Researcher: How does a small protein cover a patch of aromatic and aliphatic side chains while also accommodating the charges and exposed backbone around it? That is the problem at this site on a bacterial DUF4391 domain-containing protein.

The target sequence is: MDFFNLPNQSKVARVIPKNAFDEYTSTKQKRLLTDLVLRITWTHKLSRETINLEAKEILEIQVFKVELKQKADISKILDIIDKAIPYHIVFWIEFKQQAYLSSALKHSHPNSDDISVIDWRFNCHWFNIDTNTYVFNLNKSIDAVFKNMCVQLTGKPLFDQKPFSLILKNEKEINRLENEIDRLKKSLRQAKQFNKKVELNIELQSKLELLKQVESRTF

The starting minibinder, of 65 residues, is: MEITEEQMKKVADKLKKKGREVYGNGSPGFWRVWMMVTGKDSHEEQLKAVEEYFEKEKKRLEAAQ

Co-folded model of the target and the binder:
Amino acid sequence: MDFFNLPNQSKVARVIPKNAFDEYTSTKQKRLLTDLVLRITWTHKLSRETINLEAKEILEIQVFKVELKQKADISKILDIIDKAIPYHIVFWIEFKQQAYLSSALKHSHPNSDDISVIDWRFNCHWFNIDTNTYVFNLNKSIDAVFKNMCVQLTGKPLFDQKPFSLILKNEKEINRLENEIDRLKKSLRQAKQFNKKVELNIELQSKLELLKQVESRTF
Amino acid sequence: MEITEEQMKKVADKLKKKGREVYGNGSPGFWRVWMMVTGKDSHEEQLKAVEEYFEKEKKRLEAAQ
């Protein structure tokens, strides 16, 4: 199934057998892969040869479809795959009629060209497949195609004009604030003393306001 | 045409075996090689690509000794 209407020349359509990851997974991770993942398909290869765009730092983008046995966040599994494969990957993760996309910016491991270190993973929210608005914008360069997809996953289209370093800084700040807010919400639920509850709620409202400012910032 | 999951498993197993024979362990860059060979249009071409790759590697390593 071609969710992105990509050129036929870019089509691969090869099932990736789960045993291809055996040397990259612990026993626990292999069980997780087996329990959550039904099938992984390498659907497309986006390269100079298949889409006629120049490549600079990112030579190829691989498109993987991951069919799940149950609806779950599989970031840990995706990290294993991304670290093992020296090409940039855009994942289409699906369960029944819903999907989400994930892609990681990464660079070569200092000890080997054949493995990668993840800089940041971009994820969108789950959506109904029938309402998919994500698209590969096949112009400029392979690098630009990948960056544009990552920007779409952030939901901030103006980031397409910004360097990855600024995008990552902003995404990391949002993530940090969200984690702090979650911690404060837990502490507030557990607090028994009135003055402690007041202090925690003040801090929570301050962090919520800061998150709102960061999310609305246009750069 | 359509390459089966069992055929893909055979390619993965063959790559691991060849890597151990040529390098003494799992093949360095297994995924780079796996994706290059499995992207071929037929299973026959995949197997040929595996043989050609490791024949070239064997010659390269012998020349480096």

Modeller: The structures and binding effects are all computed rather than measured, so they may be mistaken. In the starting model, the binder's first helix runs along the target from Arg14 to Asn19. Its second helix meets a largely nonpolar surface that includes the target's Phe21, Trp42 and Ile85. Each mutant is built on the incumbent, the best design so far.

Researcher: Would G26I+W34S+M35L bind the target any differently from the starting design?

Modeller: Yes, it is predicted to bind far more weakly. In the incumbent's second helix, Trp34 rests on the target's Ile16 and Pro17, and Met35 sits among its Trp42, Gln62, Phe64 and Tyr87. The binder's loop residue Gly26 only grazes target Glu23. Serine removes a large ring and leucine adds a branch, either of which could spoil the fit, but the mutant has no reliable pose to inspect.

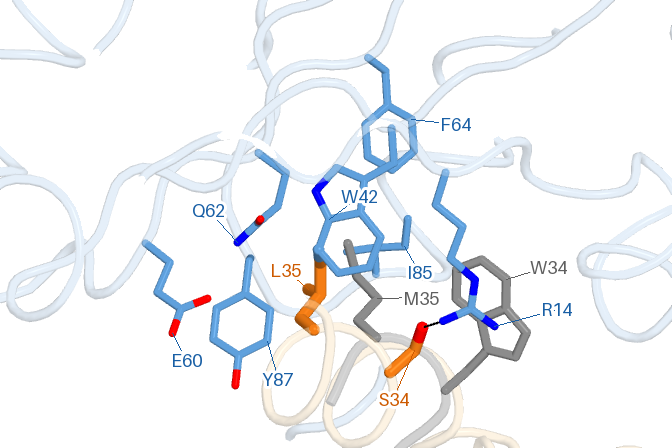
M35L and W34S near target Trp42, Phe64 and Tyr87, with old side chains gray, new ones orange and target residues blue. Throughout, dashed lines are the polar contacts of just the one model drawn; the text follows the consensus of the predictions, so the two can differ.

Researcher: Does I3R+D13V favour or disfavour binding?

Modeller: It strongly disfavours predicted binding. The binder's Ile3, in the opening loop, lies against target Arg14, while Asp13 in its first helix just reaches target Asn19. Setting one arginine beside another could cause repulsion, although the mutant cannot be placed with confidence and valine may share the blame.

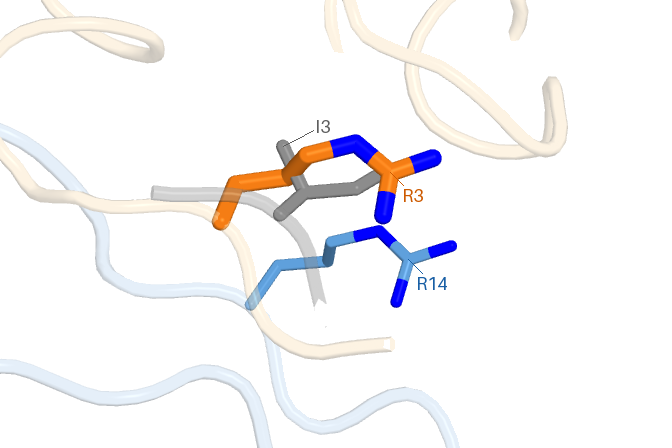
I3R beside target Arg14.

Researcher: What is the binding consequence of W34M+M35H?

Modeller: Greatly reduced binding is predicted, with no dependable bound arrangement. A flexible chain replaces the ring covering target Ile16 and Pro17, and a polar imidazole replaces the methionine among the target's aromatics. Both plausibly weaken nonpolar packing, but their effects cannot be separated.

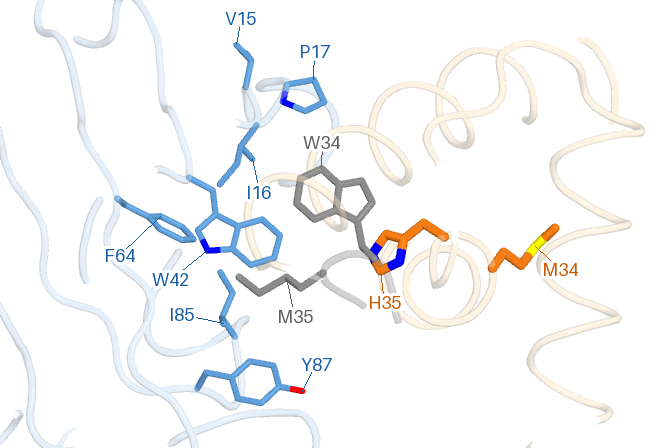
M35H and W34M, overlaid on the incumbent's pose, with target Ile16, Pro17, Trp42 and Tyr87.

Researcher: Does the binder do better with D13H+F30Y+D41E?

Modeller: No, its modelled binding is far worse. Phe30 in the binder's second helix touches target Ala20, whereas Asp13 and the loop residue Asp41 merely brush target Asn19 and Arg14, respectively. Tyrosine's hydroxyl might be awkward to bury, but without a trustworthy pose the cause stays open.

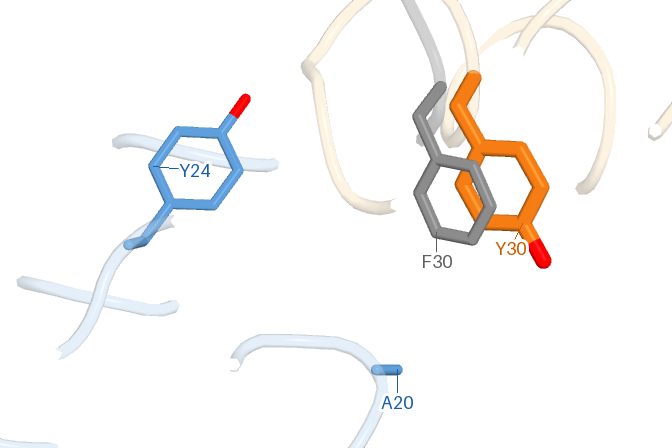
F30Y with target Ala20 and Tyr24.

Researcher: Would R32Y+M35N+Q46E be worth keeping?

Modeller: No, predicted binding declines sharply, and no convincing complex emerges. The binder's Arg32, in the second helix, leans on target Pro86, hydrogen-bonds to the backbone of Asp113 and forms a salt bridge with Asp114. Tyrosine cannot supply that charge, and asparagine is short and polar for Met35's surroundings. Gln46, in the binder's third helix, scarcely meets target Arg14. Any of the three mutations could contribute.

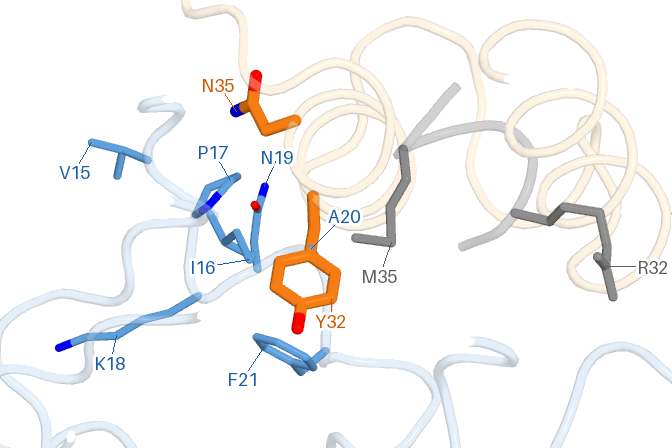
R32Y and M35N, overlaid on the incumbent's pose, with target residues Val15 to Phe21.

Researcher: Is K16F a gain-of-affinity mutation?

Modeller: Yes, predicted affinity improves. Lys16 in the binder's first helix donates a hydrogen bond to the backbone of target Asn19. Phenylalanine gives that up but lies against target Ala20 and Glu23, and the binder's Ala12 also settles on Ala20. The added packing probably outweighs the lost bond in this setting. This mutant becomes the incumbent.

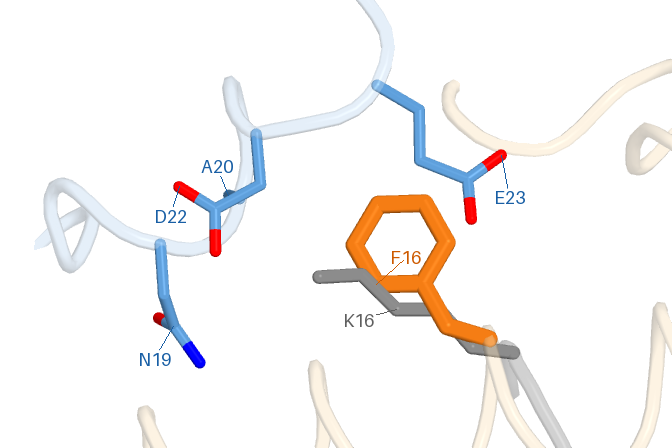
K16F with target Asn19, Ala20 and Glu23.

Researcher: Would S27L+W34F bind any differently from that incumbent?

Modeller: Yes, far more strongly, according to the prediction. Binder position 27, in a loop, makes no lasting target contact as serine or leucine. In the K16F design, Trp34 touches target Ile16, Pro17 and Trp42, while Phe34 keeps only Pro17. The binder's Met8 gains target Val15, and its Arg20 loses a salt bridge to target Glu23. A smaller ring may let the helices seat better, but the contacts do not explain so large a gain. Both mutations are carried forward.

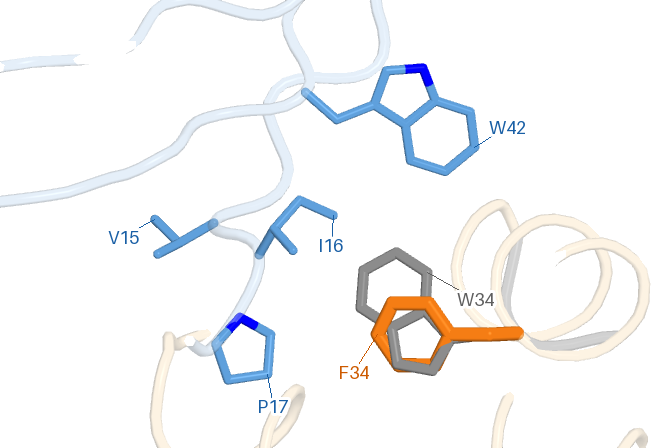
W34F with target Ile16, Pro17 and Trp42.

Researcher: Is F16K+T38S+G39Q favourable or unfavourable for binding?

Modeller: It is predicted to be favourable. The restored Lys16 bonds to the backbone of target Asn19 again, retains the packing on Ala20 and Glu23, and pairs with Glu23's charge. At the end of the binder's second helix, Ser38 preserves threonine's backbone hydrogen bond to target Arg14, and Gln39 rests on target Trp42, which glycine hardly reaches. The binder's Glu5 also gains a salt bridge to target Arg39. Credit cannot be divided, and all three join the incumbent.

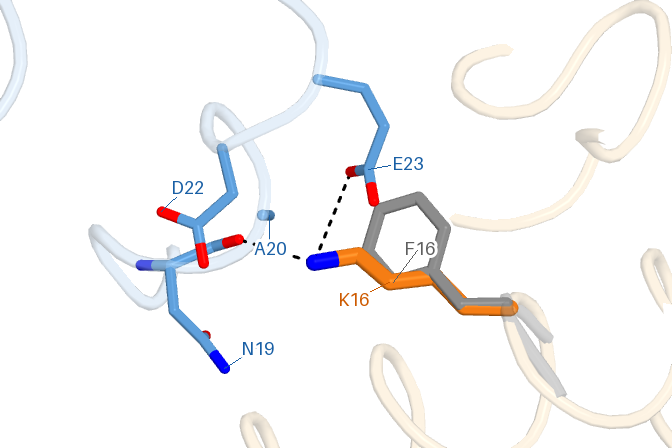
F16K with target Asn19, Ala20 and Glu23.

Researcher: How would you summarise the effect of K16A+W31F?

Modeller: Computed binding is essentially unaltered, so the incumbent stays. Alanine loses all of Lys16's contacts. Trp31, in the binder's second helix, nestles among target Ile16, Ala20, Phe21, Tyr24, Ala84 and Ile85. Phenylalanine keeps all but Ile16, which the binder's Phe34 picks up. This suggests that a smaller aromatic suffices, and that the lysine matters less than its contacts imply.

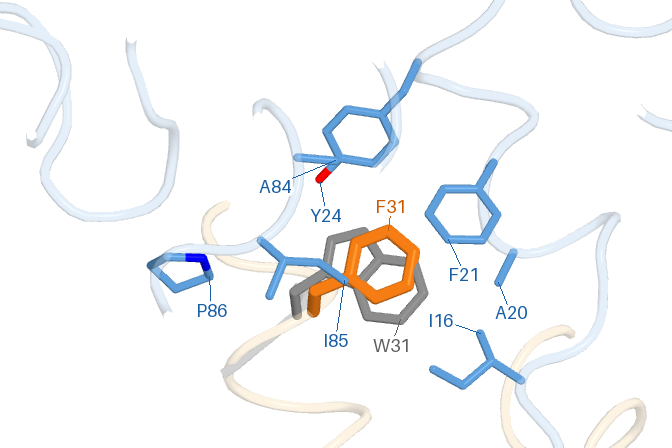
W31F among target Ile16, Phe21, Tyr24 and Ile85.

Researcher: Is binding better with K16M+F34V+K40A?

Modeller: No, it is expected to be far worse. The binder's Met16 only skims target Asn19 and Glu23, and Val34 loses hold of target Pro17. In the binder's following loop, Ala40 keeps lysine's backbone bond to target Arg14. Since the previous mutant tolerates losing Lys16, I suspect the short, branched valine, though removing Lys40's charge could also matter.

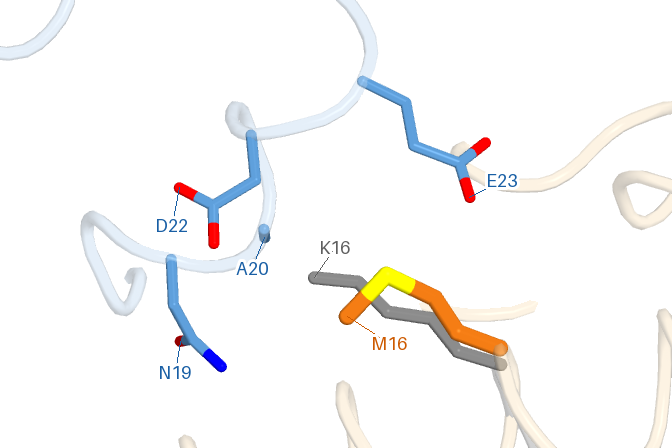
K16M with target Asn19, Ala20 and Glu23.

Researcher: Would A12L+D13T+Q39L be worth adopting?

Modeller: Not especially; predicted binding barely changes, and the incumbent stands. The binder's Leu12 reaches target Pro17, Asn19 and Ala20 more fully than alanine, and Leu39 adds target Val12 to Trp42. Its Trp31 also gains a hydrogen bond to target Tyr24. However, Thr13 drops the bond that the incumbent's Asp13 makes to Asn19, and the binder's Phe30 and Phe34 lose their packing on Ala20 and Pro17. Gains and losses may cancel.

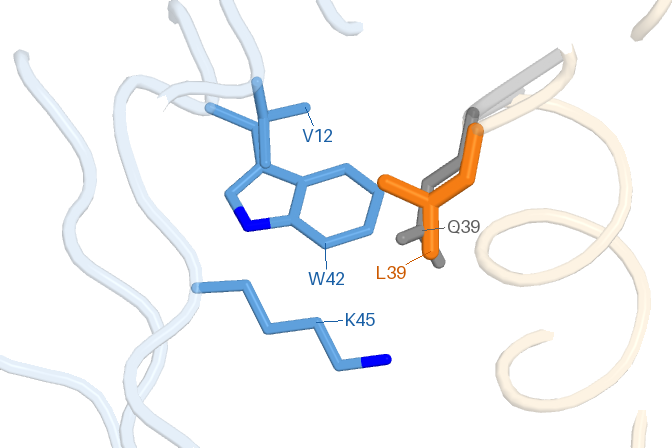
Q39L with target Val12, Trp42 and Lys45.

Researcher: Does F30I+M35W+Q39M raise affinity?

Modeller: No, it greatly reduces predicted affinity. Binder position 30 shifts from target Ala20 to Phe21 and Tyr24, Trp35 keeps methionine's partners, and Met39 adds target Lys45 to Trp42. Elsewhere, the binder's Gly29 loses its backbone bond to target Asp114, while its Met8 and Trp31 part from target Val15 and Ala20, respectively. Perhaps the bulky tryptophan displaces the binder, but it is not tested alone.

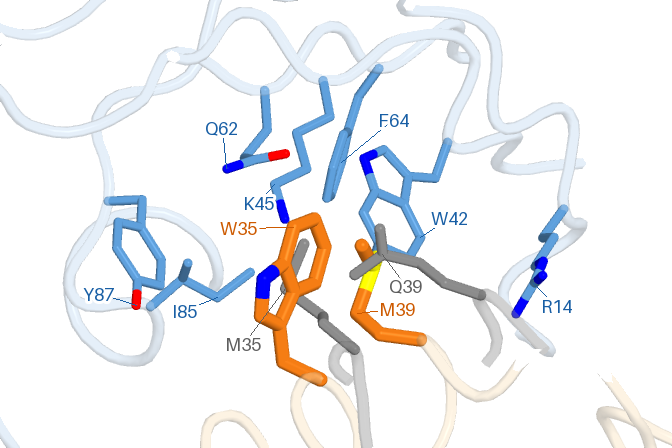
M35W and Q39M with target Trp42, Lys45, Phe64 and Tyr87.

Researcher: Would K9Y make any difference to binding?

Modeller: No, essentially none is predicted, and it is not kept. Like lysine, tyrosine at this first-helix position lies on target Pro17. It adds contact with target Asn19 and a hydrogen bond to the backbone of Lys18, but the binder's Asp13 loses its bond to Asn19. That looks like an even trade.

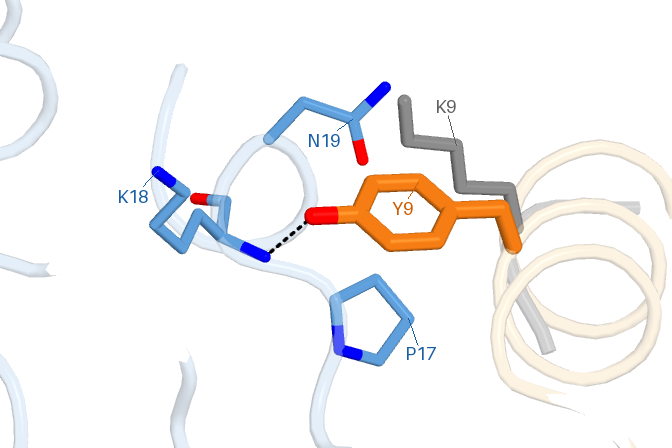
K9Y with target Pro17, Lys18 and Asn19.

Researcher: Does E5R+F30M+F34V help or hinder binding?

Modeller: It severely hinders modelled binding, leaving the pose uncertain. Glu5 in the binder's first helix touches target Val15 and pairs with Arg39, so arginine could turn attraction into repulsion. The other mutations remove the rings resting on target Ala20 and Pro17. Both mutants containing F34V fare badly, though neither isolates it.

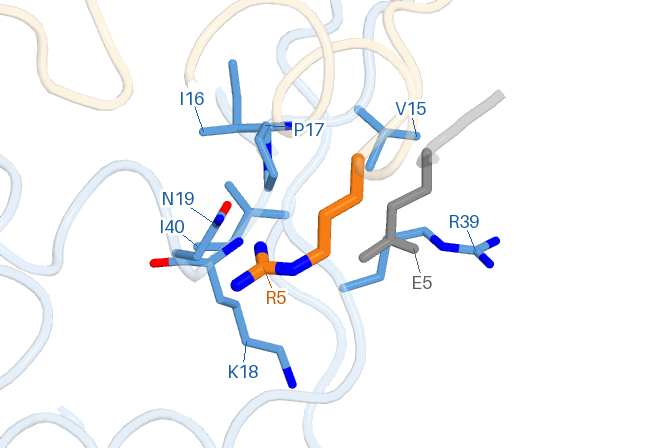
E5R, overlaid on the incumbent's pose, with target Val15, Pro17 and Arg39.

Researcher: What does M8Y do to binding?

Modeller: It reduces predicted binding. Tyrosine in the first helix touches the same target residues as methionine: Arg14, Val15 and Pro17. The binder gains contacts with target Asn19, Ala20 and Asp22, yet its Ile3 comes away from Arg14. The rigid ring may fit this stretch less comfortably than a flexible chain.

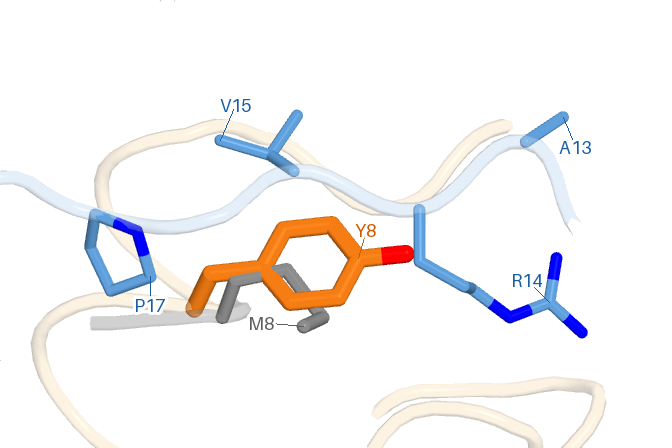
M8Y with target Arg14, Val15 and Pro17.

Researcher: Does the binder hold the target better with I3V?

Modeller: No, about the same in the prediction, so Ile3 stays. Valine still lies against target Arg14, and the backbone of the binder's Met1 gains a hydrogen bond to that residue. A slightly smaller aliphatic group seems adequate here.

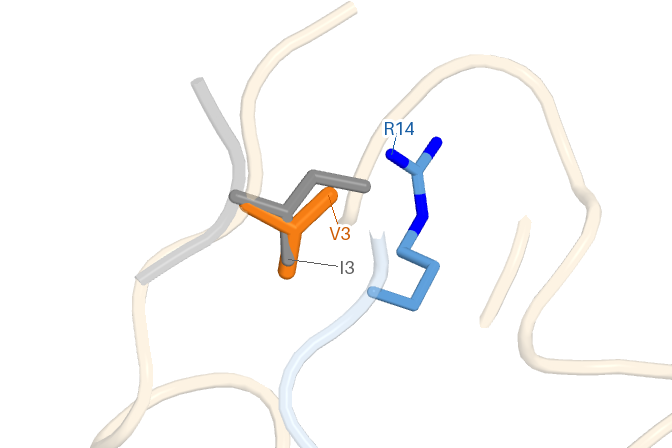
I3V beside target Arg14.

Researcher: For binding purposes, would W31F+Q39L+A63K earn its place?

Modeller: Not really; computed binding hardly moves, and the incumbent remains. The binder's Phe31 again cedes target Ile16 to Phe34, and its Leu39 touches target Val12 as well as Trp42. Position 63, in the binder's third helix, has no persistent target contact either way. This supports some latitude at positions 31 and 39.

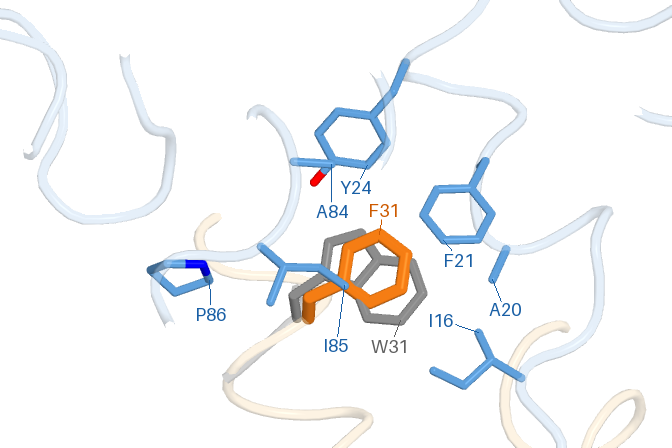
W31F among target Ile16, Phe21, Tyr24 and Ala84.

Researcher: Does Q46E bring a gain in affinity?

Modeller: No, predicted affinity falls steeply. Glutamine and glutamate both only graze target Arg14, so the local contact does not explain it. Farther away, the binder's Lys16 gains a salt bridge to target Asp22, but its Glu5 loses the one to target Arg39, and its Met8 and Arg32 lose packing on target Val15 and Pro86. The added charge may alter how the whole binder sits.

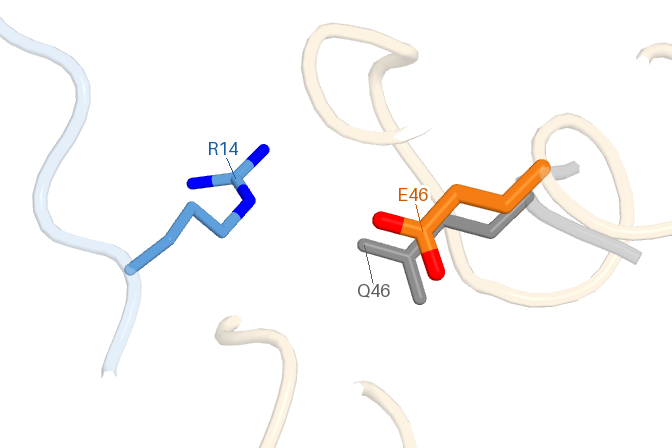
Q46E beside target Arg14.

Researcher: Which design ranks best overall?

Modeller: The one carrying S27L+W34F+T38S+G39Q relative to the start, with position 16 back at lysine. Its interface is modelled with confidence, and its predicted binding is far better than the starting design's.

Its sequence is: MEITEEQMKKVADKLKKKGREVYGNGLPGFWRVFMMVSQKDSHEEQLKAVEEYFEKEKKRLEAAQ

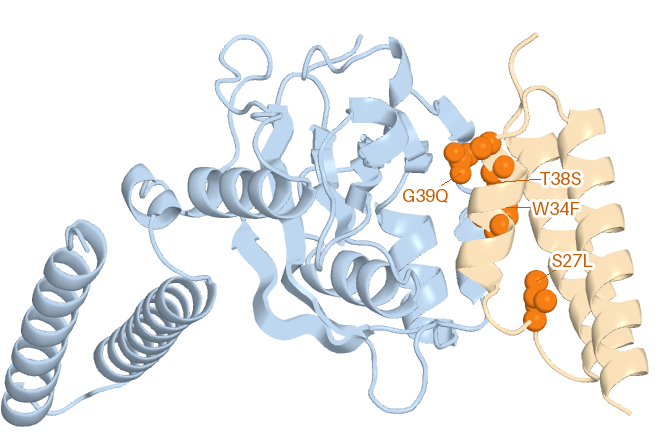
The whole final complex, with the target pale blue, the binder pale orange and side chains that differ from the start as orange spheres.

Researcher: What does this target want from a binder?

Modeller: The predictions favour a nonpolar face on the binder's second helix: Phe30 on target Ala20, tryptophan or phenylalanine at 31 against target Phe21, Tyr24 and Ile85, an aromatic at 34 over target Pro17, and methionine at 35 beside target Trp42, Phe64 and Tyr87. The best design has phenylalanine at 34, and glutamine or leucine at 39 can cover Trp42. Along the target's Arg14 to Pro17 stretch, the models favour flexible Met8 and accept isoleucine or valine at 3.

Around that core, the favoured design pairs its Arg32 with target Asp114 and its Glu5 with target Arg39. Its backbone bonds to Asp114 from position 29 and to Arg14 from 38 and 40. Position 16 appears more adaptable.

The predictions argue most directly against tyrosine at 8 and glutamate at 46. They also discourage nonaromatic residues at 34, replacing Phe30, Arg32 or Met35, and putting arginine at 3 or 5 opposite the target's own arginines, though that evidence comes from combined mutations. Extra contacts alone do not ensure better predicted binding, especially when they displace existing ones.